Client: The target is a DUF4031 domain-containing protein from Pseudonocardiales.

Target sequence: MTVYVDDAMIAATVGRLTSRWSHLIADDQAELHAFAARLGLRLAWFQHPTRTGKPRATPGSCAAENWHYDLTSGKRAQAIRLGAVPVTRRHMVAIINRRYEESR

Starting minibinder: SPEERKLRALNRLFARIMDLLKEGADRGMSKNRNNILMQVADALTENEDIAGLRELIDVIRAGTEEALLRFVDRHPDAKRRYERVVEELSQ

The predicted pose of the binder on its target:
């Protein structure tokens, strides 16, 4: 059971809020939702590419494996204190790609 | 535990601030002001500054630049983040 947070810090507006955003993922969605609840994130903030993608990802595609929560810098710091493993954005992409390859 | 109570307090205050900023955006708060307030809230969260977060709620509700400037002058962690964000937005 591992939760990961990247270092993207992308300047953007997400859900009417403007910040620098990083990404929170986990080995499976149940783990991700449980960890996000500890961070006080709402389930409604969950990003699943087949539901919230622009364009929406096709179920079963590699893009569909990029389910995550967006974290502000303060929440990223909190996530690391709670045991999330900090990774680079490149490393997170590799984790997602490996998950897709293993699921085919 | 005291650590769990602190985490719950931080989470509750952060969620409250998020709701206030979304409401502000819906009522016409500028992206720049939204960004500044979010970054200030982030700095206070990083430092686990519960009292600062409570005070920030009152500042957001007041809605004036004067209230924000007085707040950041009293809170060094907020001030550093405020100055950085304002500088970034001016470029």

Consultant: The structures, and every gain, loss or tie we discuss, are computational estimates rather than measurements.

Client: For the first trial, would you expect D42N/E48R in the binder to destabilise the complex?

Consultant: Yes, the complex is likely destabilised. D42, in helix 2, hydrogen-bonds to the target's T72 and S73 and to the backbone of S73 and G74. E48, in a loop, grazes target R81. The variant has no reliable predicted pose. Removing D42's charge could weaken those bonds, and R48 could repel R81, but the effects cannot be separated. The starting design remains our template, the best design so far.

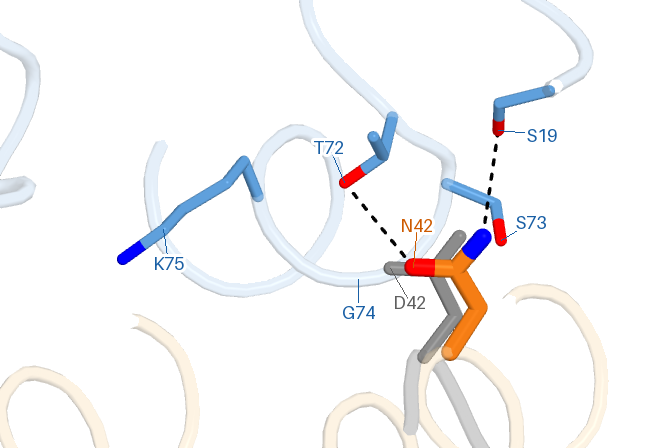
D42N near target S19 and T72 to K75, with the old side chain gray, the new one orange and target residues blue. Here and below, any dashes link polar atoms that lie close in one sampled model; the text counts only contacts that most of the models share.

Client: Would E48G alone make the binder better?

Consultant: Probably not; it looks much worse, and the binder can no longer be placed with confidence. The light touch of E48 on target R81 hardly explains so large a loss. Perhaps a negative charge there matters, or glycine makes the loop too flexible.

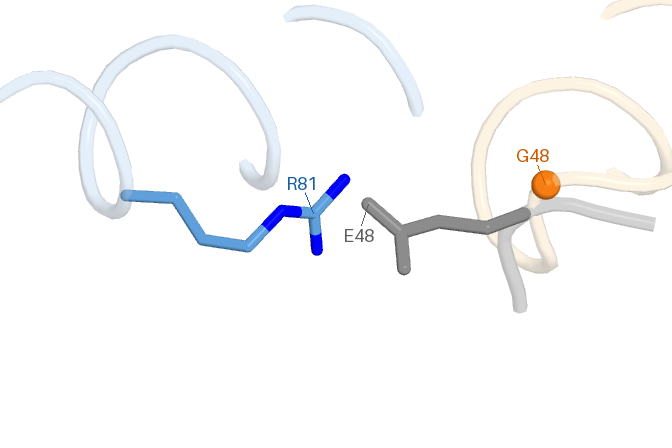
E48G beside target R81.

Client: Should N35L be considered a gain-of-binding variant?

Consultant: No, predicted binding is neutral. In helix 2, leucine rests against target T18 as asparagine did, so the more hydrophobic side chain finds no new partner. Elsewhere, binder N11 loses its hydrogen bond to target Q78. The template stays.

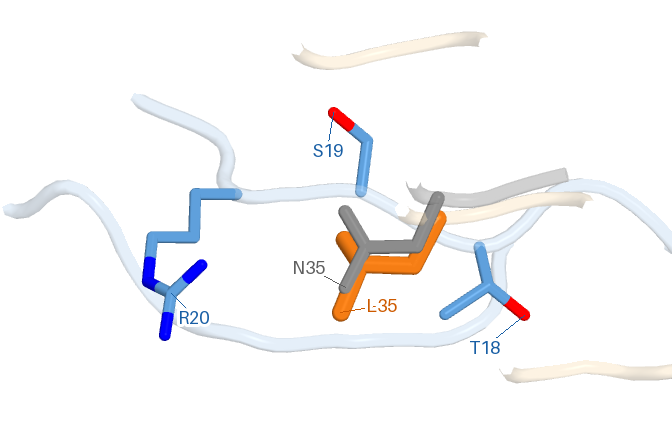
N35L with target T18, S19 and R20.

Client: Verdict on N35L/T45L?

Consultant: Strongly beneficial in the predictions. T45, also in helix 2, only brushed the target's G74 and R81, whereas L45 packs against G74 and K75. L35 moves from target T18 to V14 and L17. Since N35L alone was neutral, T45L probably drives the gain, by itself or in concert with it. Leucine suits the exposed surface of a glycine and the hydrocarbon stem of a lysine. This variant becomes the template.

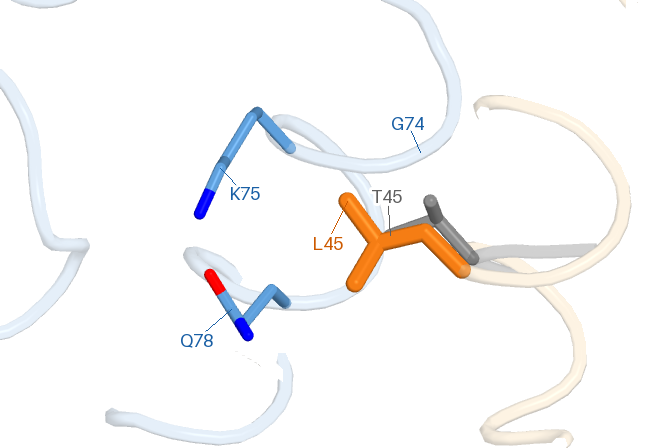
T45L with target G74, K75 and Q78.

Client: In terms of binding, is L35F an improvement or a regression over the template?

Consultant: Neither; it is predicted to perform on par. The ring keeps contact with target L17 and trades V14 for T18 and S19. This strand seems to accommodate extra bulk without rewarding it, so L35 stays.

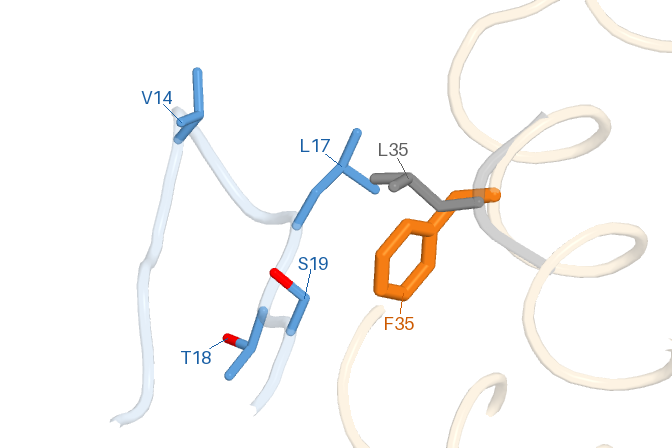
L35F with target V14, L17, T18 and S19.

Client: Would you expect E46D to destabilise the complex?

Consultant: No, complex stability likely stays the same. E46, in helix 2, hydrogen-bonds to target S73 and lies against G74. The shorter aspartate gives up both but forms a salt bridge with target R81, while the backbone hydrogen bond to R81 persists. The exchange appears even, and we keep E46.

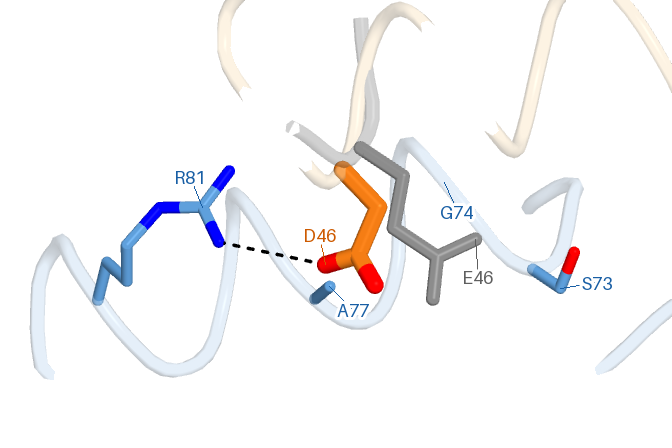
E46D with target S73, G74, A77 and R81.

Client: Would N11Q make the binder better?

Consultant: Probably not; it looks far worse. N11, in helix 1, hydrogen-bonds to the backbone of target R38 and to K75 and Q78. With glutamine, no dependable pose emerges. The amide is the same but sits one carbon farther out, which suggests that these bonds need a precise reach.

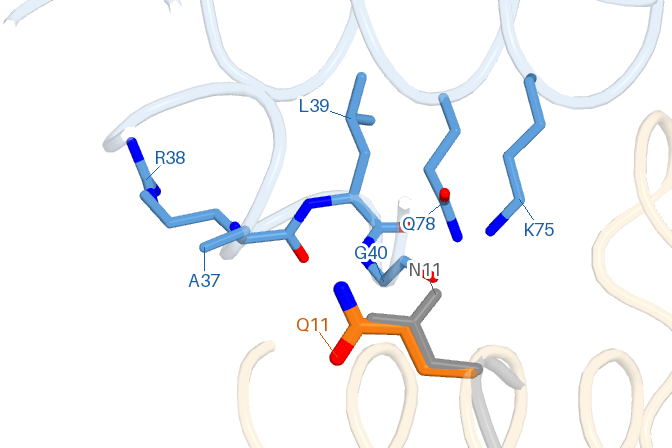
N11Q laid onto the template's pose, with target A37 to G40, K75 and Q78.

Client: Should N11E/V85A be considered a gain-of-binding variant?

Consultant: No, it is predicted to lose a great deal of binding, and its placement is uncertain. Glutamate is longer than N11 and cannot donate a hydrogen bond to the target's R38 backbone. Alanine shortens V85, which lay against target L17 from helix 5. Either could hurt, though the glutamine result makes position 11 a sufficient suspect.

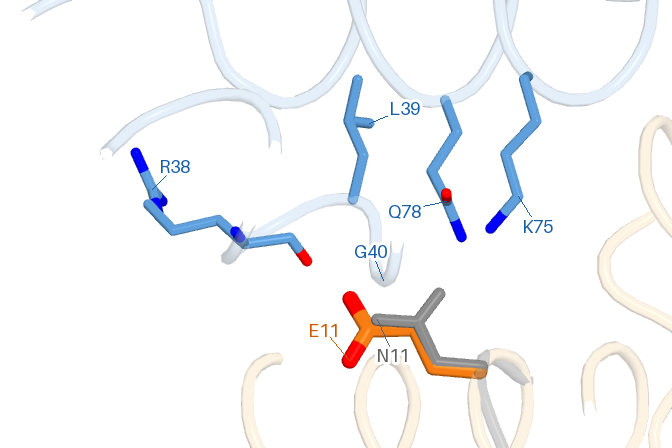
N11E laid onto the template's pose, with target R38, L39, G40, K75 and Q78.

Client: Verdict on N11W?

Consultant: Severely detrimental, as modelled. There is no trustworthy pose to inspect, but a large, rigid indole is unlikely to fit where a small amide links target R38, K75 and Q78.

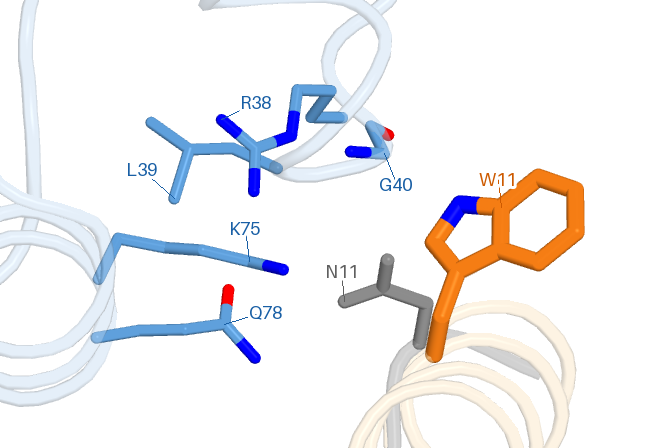
N11W laid onto the template's pose, with target R38, L39, G40, K75 and Q78.

Client: Is N11Y an improvement or a regression in binding?

Consultant: A large predicted regression, again without a settled pose. Tyrosine can hydrogen-bond, but its hydroxyl lies well beyond the reach of asparagine's amide. All these replacements are larger than N11, so the site probably demands compactness as well as polarity. The template keeps N11.

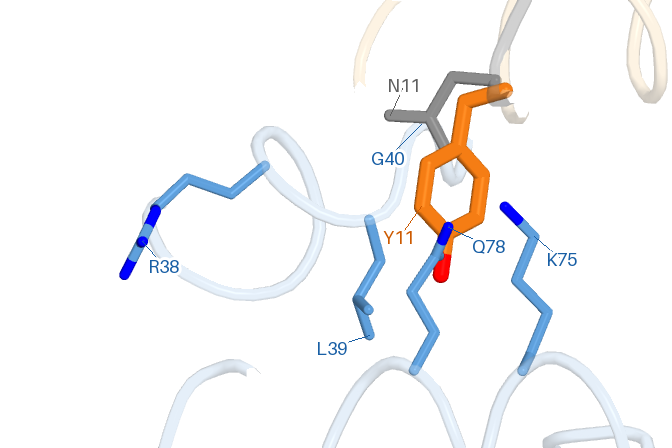
N11Y laid onto the template's pose, with target R38, L39, G40, K75 and Q78.

Client: Would you expect L45F to destabilise the complex?

Consultant: Yes, the complex is likely destabilised. Phenylalanine retains leucine's contacts with target G74 and K75 and adds Q78. However, binder N11 loses its hydrogen bond to Q78, E46 loses its bond to target S73, and E48 leaves target R81. Binder K22 also nears the like-charged target R42. The ring may be too bulky to sit here without disturbing its neighbours, so L45 stays.

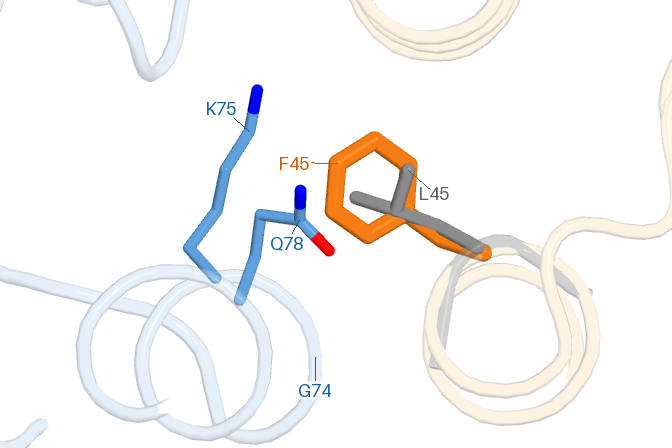
L45F with target G74, K75 and Q78.

Client: Would Q91L make the binder better?

Consultant: Probably, yes. Q91, at the binder's C-terminus, only skimmed target R16, and leucine makes no lasting contact with the target. Elsewhere, binder K22, M38 and D42 gain packing against target L17, T72 and G74, respectively. Any benefit seems indirect, and the contacts do not show how it arises. Q91L joins the template.

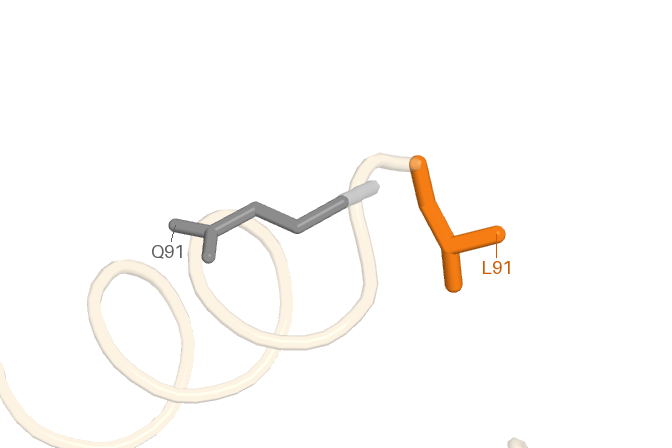
Q91L with the old binder laid onto the new pose, and no target residue close enough to draw.

Client: Should E88Q be considered a gain-of-binding variant?

Consultant: No, it is expected to lose binding. E88, in helix 5, forms a salt bridge with target R20, while neutral glutamine holds no steady contact. The binder shifts: L35 and L45 pick up contacts, but L7 leaves target Q78 and M18 leaves target L17 and W45. The charge pair may help hold the binder in register, and we keep it.

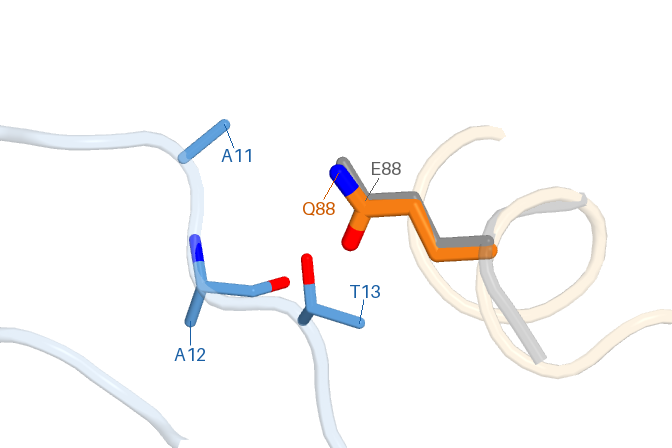
E88Q with the old binder laid onto the new pose, near target A11, A12 and T13.

Client: Verdict on K22R/D26Y?

Consultant: Detrimental, by prediction. In helix 1, K22 lay against target R16 and L17, and D26 formed a salt bridge with R16. R22 instead sits near the positive target R42, and Y26 finds no stable partner. The pose moves, again costing the contacts of binder L7 with Q78 and of M18 with L17 and W45. Repulsion and the lost bridge are both plausible causes, and neither mutation is kept.

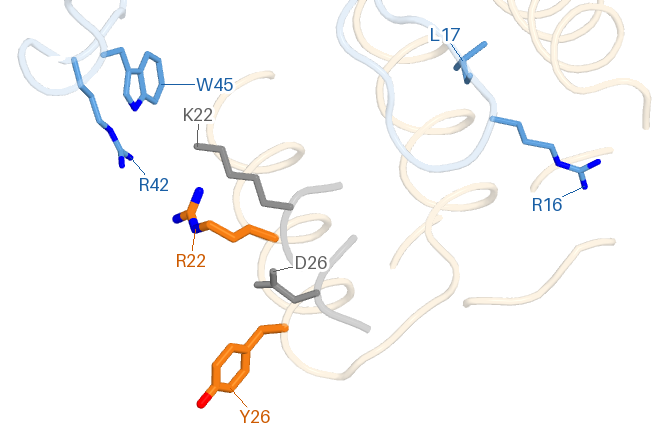
K22R/D26Y with target R16, L17, R42 and W45.

Client: For binding, is N34S an improvement or a regression over the template?

Consultant: A predicted improvement. N34, in helix 2, packed against target T18 and hydrogen-bonded to its backbone, whereas serine only grazes it. Meanwhile binder M38 gains contact with target L17 and S19, and F14 with target T72. The smaller side chain may let these hydrophobic residues settle closer, outweighing the lost bond. N34S is carried forward.

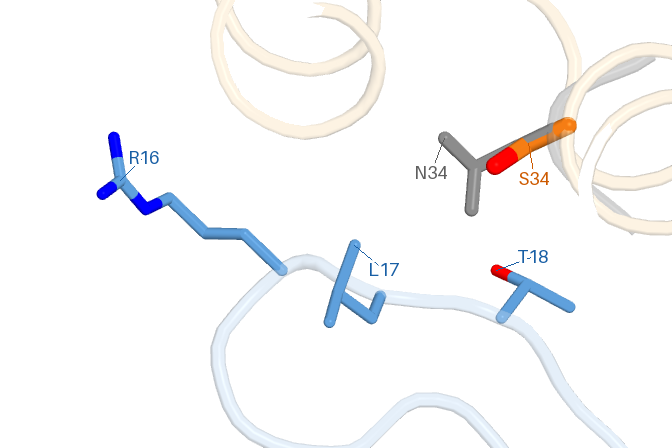
N34S with target R16, L17 and T18.

Client: Would you expect E46N/E88S to destabilise the complex?

Consultant: Yes, the complex is likely destabilised, and badly. In this template E46 rests on target A77, and its backbone hydrogen-bonds to target R81; N46 just brushes A77. S88 loses the bridge to target R20, and binder K22 comes away from target R16 and L17. The loss at position 88 echoes E88Q, but we cannot apportion the damage between the mutations. The template stands.

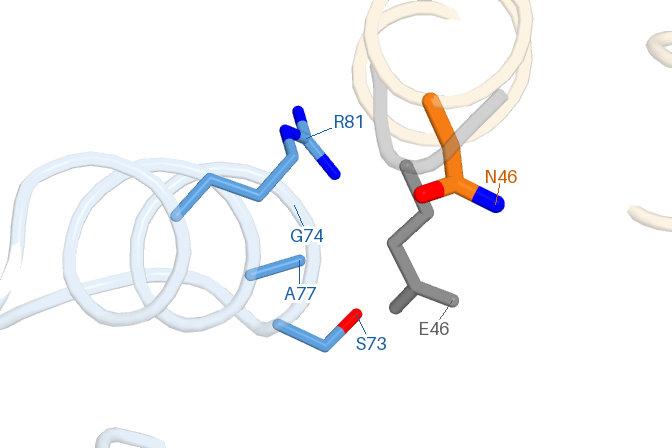
E46N with target S73, G74, A77 and R81.

Client: Would D42S make the binder better?

Consultant: Probably not; it looks much worse. Serine still hydrogen-bonds to target S73 and to the backbone of S73 and G74, but loses the bond to T72 and aspartate's packing along that stretch. Binder M18 also leaves target L17 and W45. S73 and G74 begin a helix, where exposed backbone NH groups favor a negative charge. That could explain why aspartate suits the site, and it fits the earlier result with D42N/E48R.

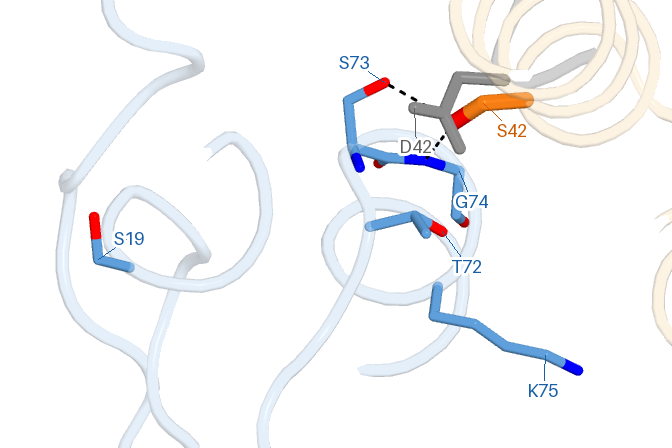
D42S with target S19 and T72 to K75.

Client: Should L7Q/M18N be considered a gain-of-binding variant?

Consultant: No, predicted binding falls sharply. Both positions are in helix 1. L7 packed against target Q78 and L82; Q7 keeps L82 and hydrogen-bonds to Q78. M18 lay against target L17 and W45, while N18 makes no consistent contact. The pose shifts, and binder F14 leaves target T72. Lost hydrophobic packing is a reasonable explanation, though neither mutation is isolated. Both are dropped.

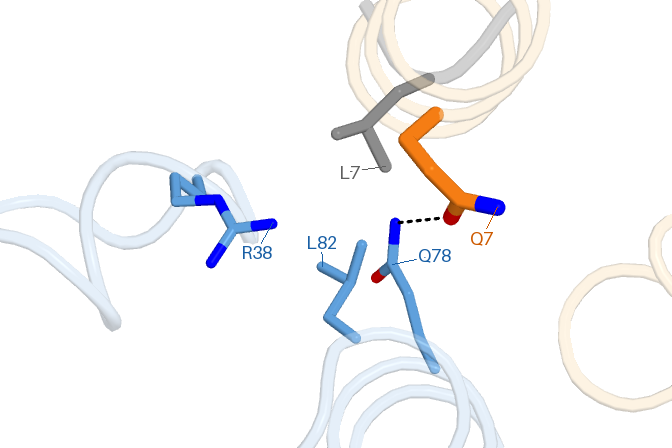
L7Q with target R38, Q78 and L82.

Client: Which design is best overall?

Consultant: The one carrying N34S/N35L/T45L/Q91L. It is predicted to be far better than the start, with a confidently modelled interface.

Final sequence: SPEERKLRALNRLFARIMDLLKEGADRGMSKNRSLILMQVADALLENEDIAGLRELIDVIRAGTEEALLRFVDRHPDAKRRYERVVEELSL

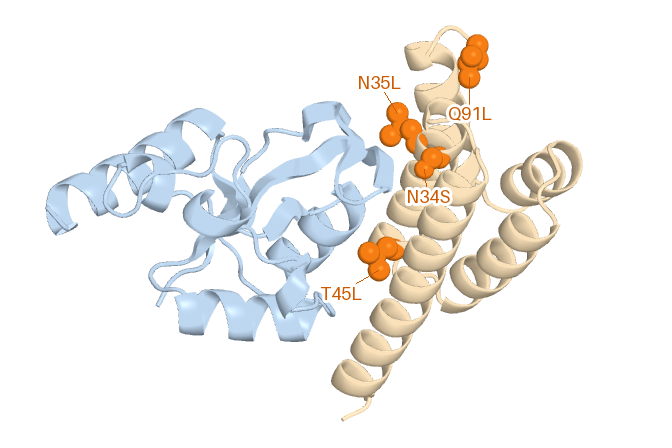
The whole final complex, with the target pale blue, the binder pale orange and side chains that differ from the start as orange spheres.

Client: So what does this target want from a binder?

Consultant: The predictions favor two short polar anchors: asparagine at binder position 11, linking target R38, K75 and Q78, and aspartate at 42, gripping target T72 to G74. Around them they favor hydrophobic packing. Leucine at 45 suits target G74 and K75 better than threonine or phenylalanine. Binder L7 covers target Q78 and L82, M18 covers L17 and W45, and F14 and M38 meet T72, although none of these was changed alone.

They also favor acidic side chains facing the target's arginines: binder E88 with R20, E48 with R81 and, less certainly, D26 with R16. A small serine is preferred at 34. Position 35 accepts leucine or phenylalanine, position 46 accepts either acid, and the benefit of leucine at 91 remains unexplained.

The changes to avoid, on these predictions, are enlarging residue 11, removing the charge at 42, 48 or 88, putting an aromatic ring at 45, and making the hydrophobic face of helix 1 polar.